Interviewer: The target is the Transcobalamin-like C-terminal domain-containing protein from Pirellulaceae: MRQTNTTAGIVLSALLLIGCGTEKVSTTETSQSGATGTVTIEIIPSDGEPLSDSIENVADGATLETVMSQVDVARVTLRGSDTTAFVESIDGLGTTSGQGWTFKVDGEYANQGIGQTQLHPPTTVTWTYGTFE

The starting antibody Fv, numbered sequentially along its heavy (HC) and light (LC) chains, is: VH: EVQLQESGPSLVKPSQTLSLTCSVTGDSVSRGRWSWIRKFPGNKLEYMGYIWSDGRTYYHPSLKSRISITRDTSKNQYYLQLNSVTTEDTATYYCASRPFEVWGAGTTVTVSS VL: DIVLTQSPATLSVTPGDSVSLSCRASQSVYDSLHWYQQKSHESPRLLIKYIDILQSGIPSRFSGSGSGTDFTLSINSVETEDFGMYFCQQSRSLPSTFGGGTKLEIK

In silico complex, binder last:
């Protein structure tokens, strides 16, 4: 039936079959062998010290929104959720006319917001504060 | 757990080059920011500069003409070189990592003839 | 460079007193203000990052407050192990800078 790709806190399930000599009955999830790994978050302000945080045990396919909520090296303020999620500010610095935070995943701009960007550890996400355009 | 340890001479003559090593365990010098900070007699702290994960450096403007920060990722070490020292460079030198949460034990360097 | 001015330079107290140490920045450092303790013959120890985030292993009698340019480190009921130097540090603008320190000493 179905296997899960689940993550931190790995859980192993066993199926038990009762009575039938032919086929399996219940389906479970899950071997919990879902891969986890490290997401490195880099934060590069325009006029301040760059910062790095390592978020351990991140499940394959976790969203950047989820990972950013765990960043401890900087004060990250998130707004919205899922399709509307965004980083409002980092260390009190937010979007102003013509400037703001953008991010790259492994050196490439994402084509979706943080709530829709899935990560595949090990990966590096780099936030840069700068001029739009 | 990240640990940093400075090593190098405790005495350097004026006009010579001060060279210090920071040995890092528990993290890689190829990631993040790796800094040097010094504390003068009288408890004044000075941020000297850093090397970033991509190899770019930042140096305090007052030191820019005579400071160099480098690294060797195969040894997991990074280095301070300060040229043309004077007695005013006498200080305790610390290596430190992001965001200054981890400091080395410090090494005291005296510049004296 | 952003100048951080700490006051008082020396604070003499009896264990059990509650104290406040001031750090004033020459311009806004937003949330990027941190506090360190340094005891004799030790390296600096981070107490509080980003104004008010107490670090793991630091006693709850330490707290931070403030915003923008005016910041306070508070110690509720000073203990004998608390005597030493206290520094504030800003990481908003390069070069990162430190305050001149407050020496907390026994009266």
């Amino acid at each position: 039936m179905r296997q899960t790709n689940t993550t931190a806190g790995i859980v192993l399930s066993a199926l038990l079959l009762i009575g039938c000599g032919t086929e399996k009955v219940s389906t479970t999830e899950t071997s919990q062998s879902g891969a986890t790994g490290t997401v490195t978050i880099e934060i590069i302000p325009s006029d301040g010290e760059p910062l790095s945080d390592s978020i351990e045990n991140v499940a394959d396919g976790a969203t950047l929104e989820t990972v950013m909520s765990q960043v401890d090296v900087a004060r990250v303020t998130l707004r919205g959720s899922d399709t509307t999620a965004f980083v409002e500010s980092i260390d009190g610095l937010g979007t102003t006319s013509g400037q703001g935070w953008t991010f790259k995943v492994d050196g490439e701009y994402a084509n979706q917001g943080i709530g829709q960007t899935q990560l595949h550890p090990p990966t590096t996400v780099t936030w840069t504060y700068g001029t739009f355009e | 757990e990240v640990q940093l340890q400075e090593s190098g001479p405790s005495l350097v003559k004026p006009s010579q080059t001060l060279s210090l090593t920071c040995s890092v365990t528990g993290d890689s010098v190829s990631r993040g920011r790796w800094s040097w900070i010094r504390k003068f007699p009288g408890n004044k702290l000075e941020y000297m500069g850093y090397i970033w994960s991509d190899g770019r450096t930042y140096y305090h403007p007052s030191l820019k003409s005579r400071i160099s920060i480098t690294r060797d990722t195969s040894k997991n070490q990074y280095y301070l070189q300060l040229n043309s020292v004077t007695t005013e460079d006498t200080a305790t030198y610390y290596c430190a990592s992001r965001p200054f949460e981890v400091w080395g034990a410090g090494t005291t360097v005296t510049v004296s003839s | 460079d952003i100048v951080l001015t700490q006051s008082p330079a020396t604070l003499s107290v009896t264990p059990g007193d509650s104290v406040s140490l001031s750090c004033r920045a020459s311009q806004s450092v937003y949330d990027s203000l941190h506090w360190y303790q340094q005891k004799s013959h030790e390296s600096p120890r981070l107490l509080i990052k980003y104004i008010d985030i107490l670090q793991s292993g630091i006693p709850s009698r330490f707290s931070g407050s403030g915003s923008g340019t005016d910041f306070t480190l508070s110690i509720n009921s000073v203990e004998t192990e608390d005597f030493g130097m206290y520094f504030c540090q800003q990481s908003r603008s390069l070069p990162s800078t430190f305050g001149g320190g407050t020496k907390l000493e026994i009266k």

Designer: All structures and binding changes here are computed predictions, not measurements.

Interviewer: What happens with HC Y50->H / LC I53->T?

Designer: HC Y50 rests against target P50, and LC I53 grazes target R75. The variant is far less likely to bind, by the model, and has no reliable pose. Losing tyrosine's broad ring against the proline may matter, but the substitutions can't be separated.

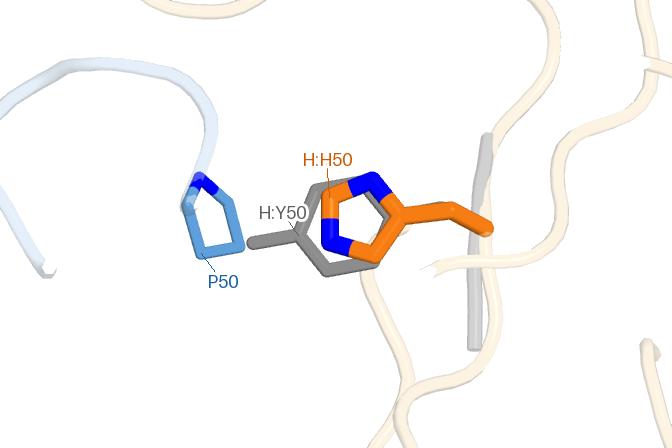
HC Y50->H near target P50, overlaid on the earlier pose, with the old side chain gray, the new one orange and target residues blue. In every panel, a dashed line is a polar contact in that particular model; a bond that most other predictions lack is treated as absent in the text.

Interviewer: And LC S93->K?

Designer: The serine hydrogen-bonds to target D47. The calculation favors this variant, so it becomes the baseline. Lysine only brushes target D47 and G48, so direct contacts don't explain the gain, though positive charge may suit this acidic loop.

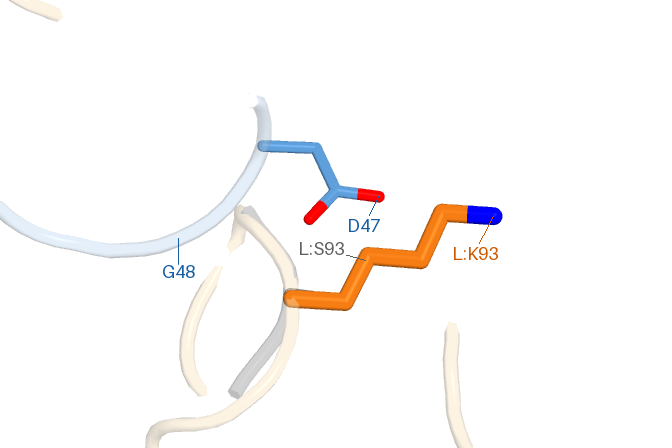
LC S93->K with target D47 and G48.

Interviewer: What about HC G32->Y / LC D31->E / LC S91->Y?

Designer: LC D31 forms a salt bridge with target R75. HC G32 hardly reaches target S52, and LC S91 skims target G48 and E49. The variant is more likely to bind, by the model, and all three substitutions carry forward.

HC Y32 lies along target S52 to S54, hydrogen-bonding to S54. LC E31 keeps the bridge and meets target D91 and G92, while LC Y91 packs and hydrogen-bonds with target E49 and D91. The tyrosines plausibly fill space that small residues leave empty.

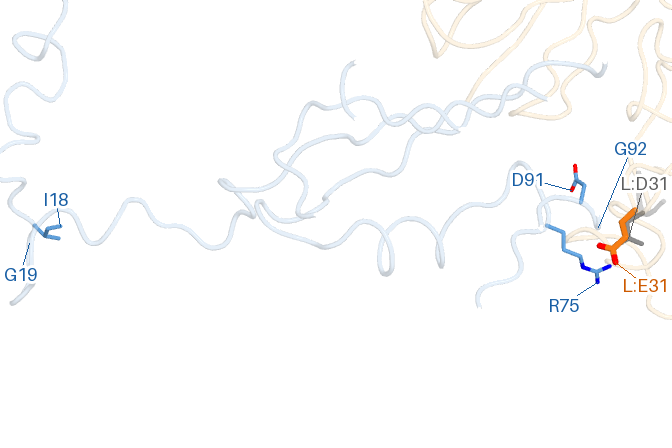
LC D31->E with target R75, D91 and G92.

Interviewer: How does LC Y91->Q fare?

Designer: That tyrosine spans target E49 and D91. The calculation disfavors the change, and the baseline stands. Glutamine hydrogen-bonds to target E49 but loses D91, and LC Y50 loses bonds to the target backbone, suggesting that the neighborhood loosens.

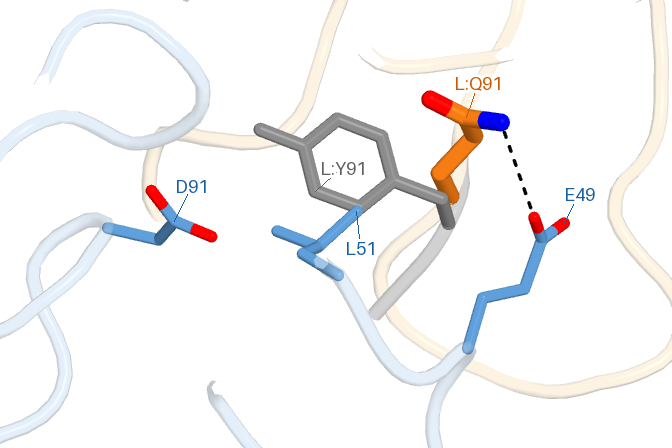
LC Y91->Q with target E49, L51 and D91.

Interviewer: And HC R33->T / LC Y91->R?

Designer: HC R33 pairs with target E49 and hydrogen-bonds to the target P50 backbone, while LC Y91 contacts target E49 and D91. By the model, this variant is more likely to bind, and it is the new baseline.

HC T33 keeps the backbone bond, and LC R91 only grazes target E49. HC R98 now supplies the salt bridge to that glutamate, and HC Y50 packs against it. The smaller threonine may let these neighbors settle in, though neither substitution is isolated.

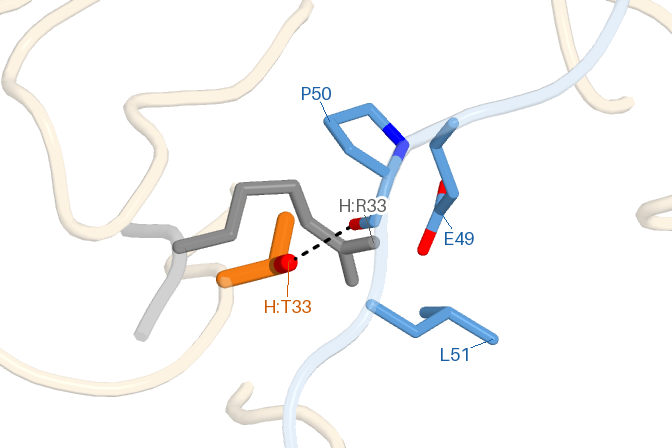
HC R33->T with target E49, P50 and L51.

Interviewer: What comes of HC T33->M / HC P99->W?

Designer: The threonine bonds to the target P50 backbone, and the proline sits against target V73. The pair is strongly disfavored by the calculation and is dropped. Methionine touches target E49, and tryptophan spreads over target S52, D53 and V73, while HC Y32 loses its hold on S52 and D53. The bulky indole may be displacing that tyrosine.

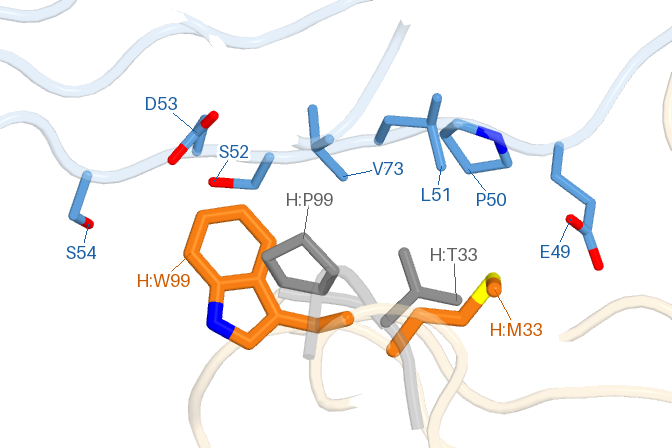
HC T33->M / HC P99->W with target E49 to S54 and V73.

Interviewer: What about LC I51->Y / LC R92->Q?

Designer: LC I51 has marginal contact with target R75, and LC R92 forms a salt bridge with target D47. The calculation is essentially indifferent, so the baseline stays. Tyrosine is just as peripheral, and glutamine only skims target D47, G48, D91 and L93. That bridge seems dispensable, perhaps because water competes for it.

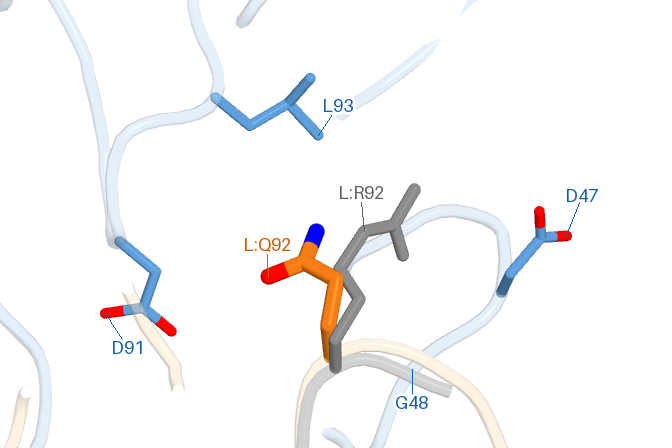
LC R92->Q with target D47, G48, D91 and L93.

Interviewer: And LC Y30->H / LC S32->H?

Designer: LC Y30 covers target G92 and L93, while LC S32 lightly touches target D91. The model makes this variant much less likely to bind, and neither substitution is kept. LC H32 gains a bond to the target D91 backbone, but LC H30 has no stable contact, and LC Y50 no longer packs against target R75. Uncovering the leucine or crowding at LC 32 could be responsible.

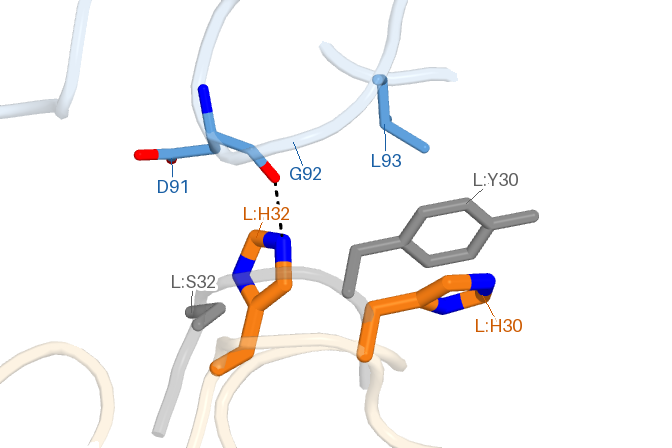
LC Y30->H / LC S32->H with target D91, G92 and L93.

Interviewer: How about HC Y50->K / LC E31->N?

Designer: HC Y50 lies against target E49 and P50. LC E31 pairs with target R75 and hydrogen-bonds to the target backbone at D91 and G92. The calculation heavily disfavors the variant, leaving the baseline in place. No dependable pose emerges, so the cause is uncertain: both an aromatic surface and a complementary charge are gone.

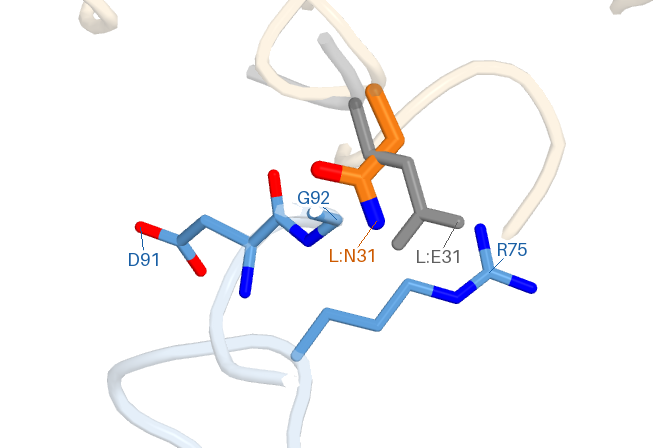
LC E31->N overlaid on the earlier pose, with target R75, D91 and G92.

Interviewer: What does LC E31->D do?

Designer: It shortens the side chain that meets target R75, D91 and G92. The variant is about equally likely to bind, by the model, so glutamate stays. Aspartate makes the same contacts, although elsewhere HC R98 loses its bridge to target E49. Either acid seems to serve, which suggests that the earlier triple substitution owes its gain mainly to one or both tyrosines.

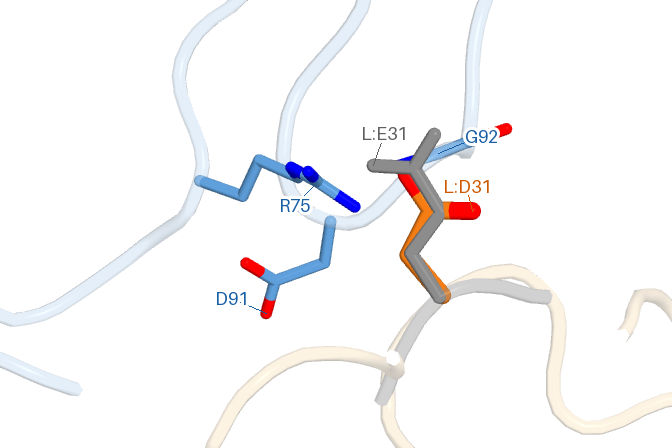
LC E31->D with target R75, D91 and G92.

Interviewer: And HC T33->L / LC Y50->N?

Designer: HC T33 bonds to the target P50 backbone. LC Y50 packs against target A74, R75 and D91, with hydrogen bonds to V73, R75 and D91. This variant is favored by the calculation and becomes the baseline.

Leucine packs against target E49 and P50, while asparagine retains the bonds to target R75 and D91. Nonpolar contact with the proline may outweigh the lost backbone bonds, but the credit could belong to either substitution.

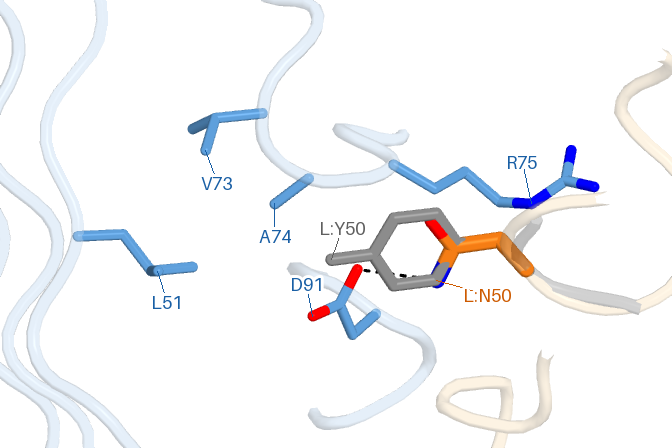
LC Y50->N with target L51, V73, A74, R75 and D91.

Interviewer: What happens with HC R98->S / LC N50->Y?

Designer: HC R98 bridges to target E49, packs against L51 and bonds to the V73 backbone. LC N50 holds target R75 and D91. The variant is less likely to bind, by the model, and is set aside.

Tyrosine regains target V73 and A74, and LC R91 picks up a bridge to target E49, but serine scarcely reaches the target. Arginine's reach across several residues may be what is missed, though restoring the tyrosine could also cost something.

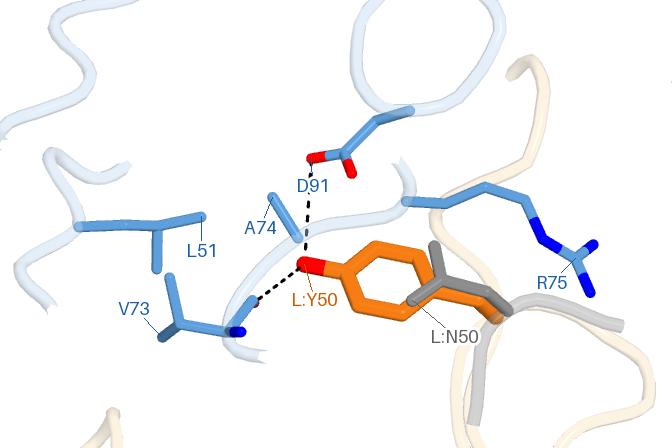
LC N50->Y with target L51, V73, A74, R75 and D91.

Interviewer: And HC R31->K?

Designer: The arginine hydrogen-bonds to target S54. The calculation shows no real preference, so the baseline holds. Lysine only brushes that serine, implying that the bond contributes little.

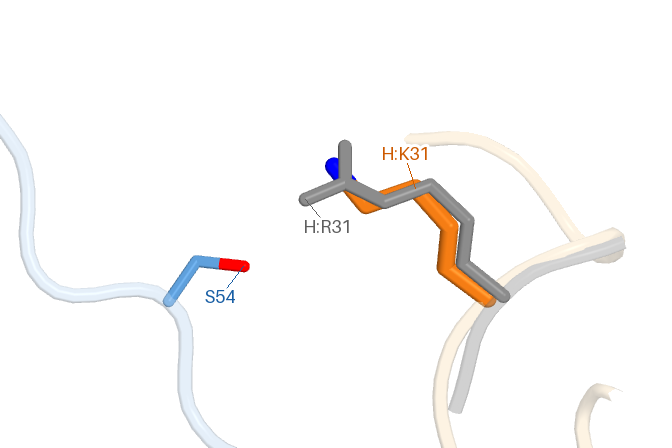
HC R31->K with target S54.

Interviewer: What about HC R31->K / HC P99->V?

Designer: These residues contact target S54 and V73, respectively. Predicted binding is about level, and neither substitution is adopted. Lysine again grazes target S54, and valine keeps the packing against target V73, though LC K49 loses its bridge to target D72. A compact nonpolar residue appears sufficient at HC 99.

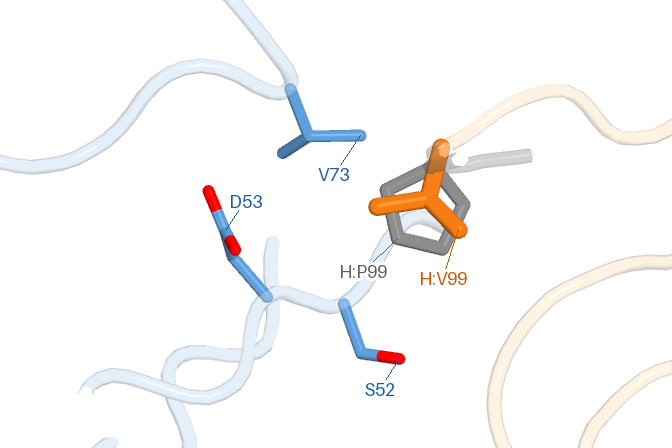
HC P99->V with target S52, D53 and V73.

Interviewer: And HC W52->L / LC K93->S?

Designer: HC W52 covers target P50, L51 and S52, while LC K93 just reaches target D47. By the model, the variant is about as likely to bind as the baseline, which is retained. Leucine touches only target P50, and serine restores its hydrogen bond to target D47. The contacts don't explain the tie, particularly since lysine is preferred when that position changes alone.

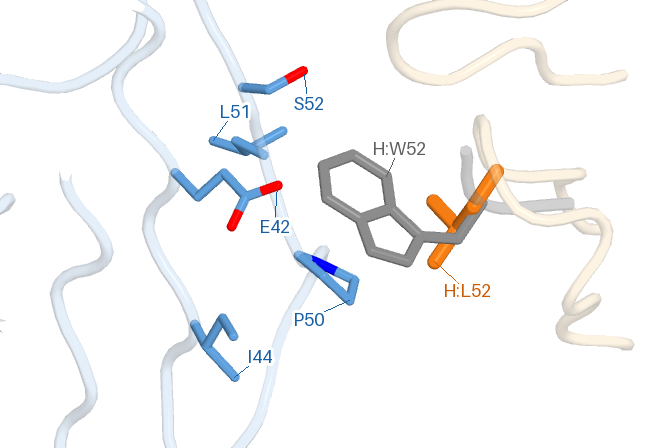
HC W52->L with target E42, I44, P50, L51 and S52.

Interviewer: Which design comes out best overall?

Designer: The one carrying HC G32->Y / HC R33->L / LC D31->E / LC Y50->N / LC S91->R / LC S93->K. It has a confidently predicted interface and is far more likely to bind than the start, by the model: VH: EVQLQESGPSLVKPSQTLSLTCSVTGDSVSRYLWSWIRKFPGNKLEYMGYIWSDGRTYYHPSLKSRISITRDTSKNQYYLQLNSVTTEDTATYYCASRPFEVWGAGTTVTVSS VL: DIVLTQSPATLSVTPGDSVSLSCRASQSVYESLHWYQQKSHESPRLLIKNIDILQSGIPSRFSGSGSGTDFTLSINSVETEDFGMYFCQQRRKLPSTFGGGTKLEIK

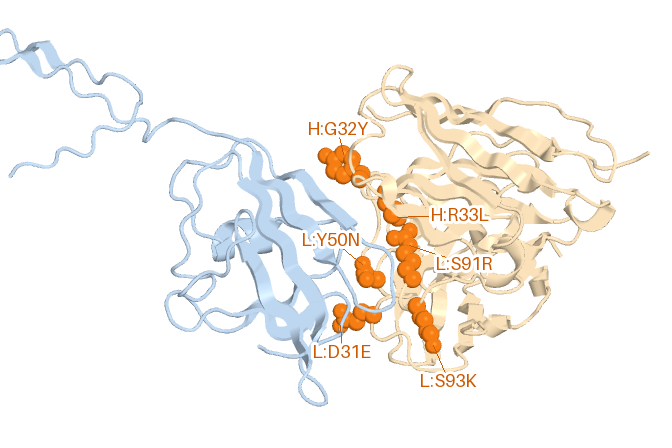
The final complex, with the target pale blue, the binder pale orange and side chains that differ from the start as orange spheres.

Interviewer: What does this target want from a binder?

Designer: The predictions favor packing around target E49 and P50, from tyrosine at HC 50 and leucine at HC 33, with arginine at HC 98 reaching target E49, L51 and V73. They also favor tyrosine at HC 32 along the target S52 to S54 strand, beside a compact proline or valine at HC 99.

On the light chain, the preferred design has an acid at LC 31 facing target R75, tyrosine at LC 30 over target L93, and asparagine at LC 50 bonding to target R75 and D91. Basic residues at LC 91 and 93 seem to suit the acidic target loop at D47 to E49, while HC 31, LC 51 and LC 92 look tolerant.

The predictions argue against glutamine in place of tyrosine at LC 91. Less certainly, because these come with other substitutions, they discourage replacing HC Y50, HC R98 or LC Y30, removing the charge at LC 31, or adding bulk at HC 99 or LC 32.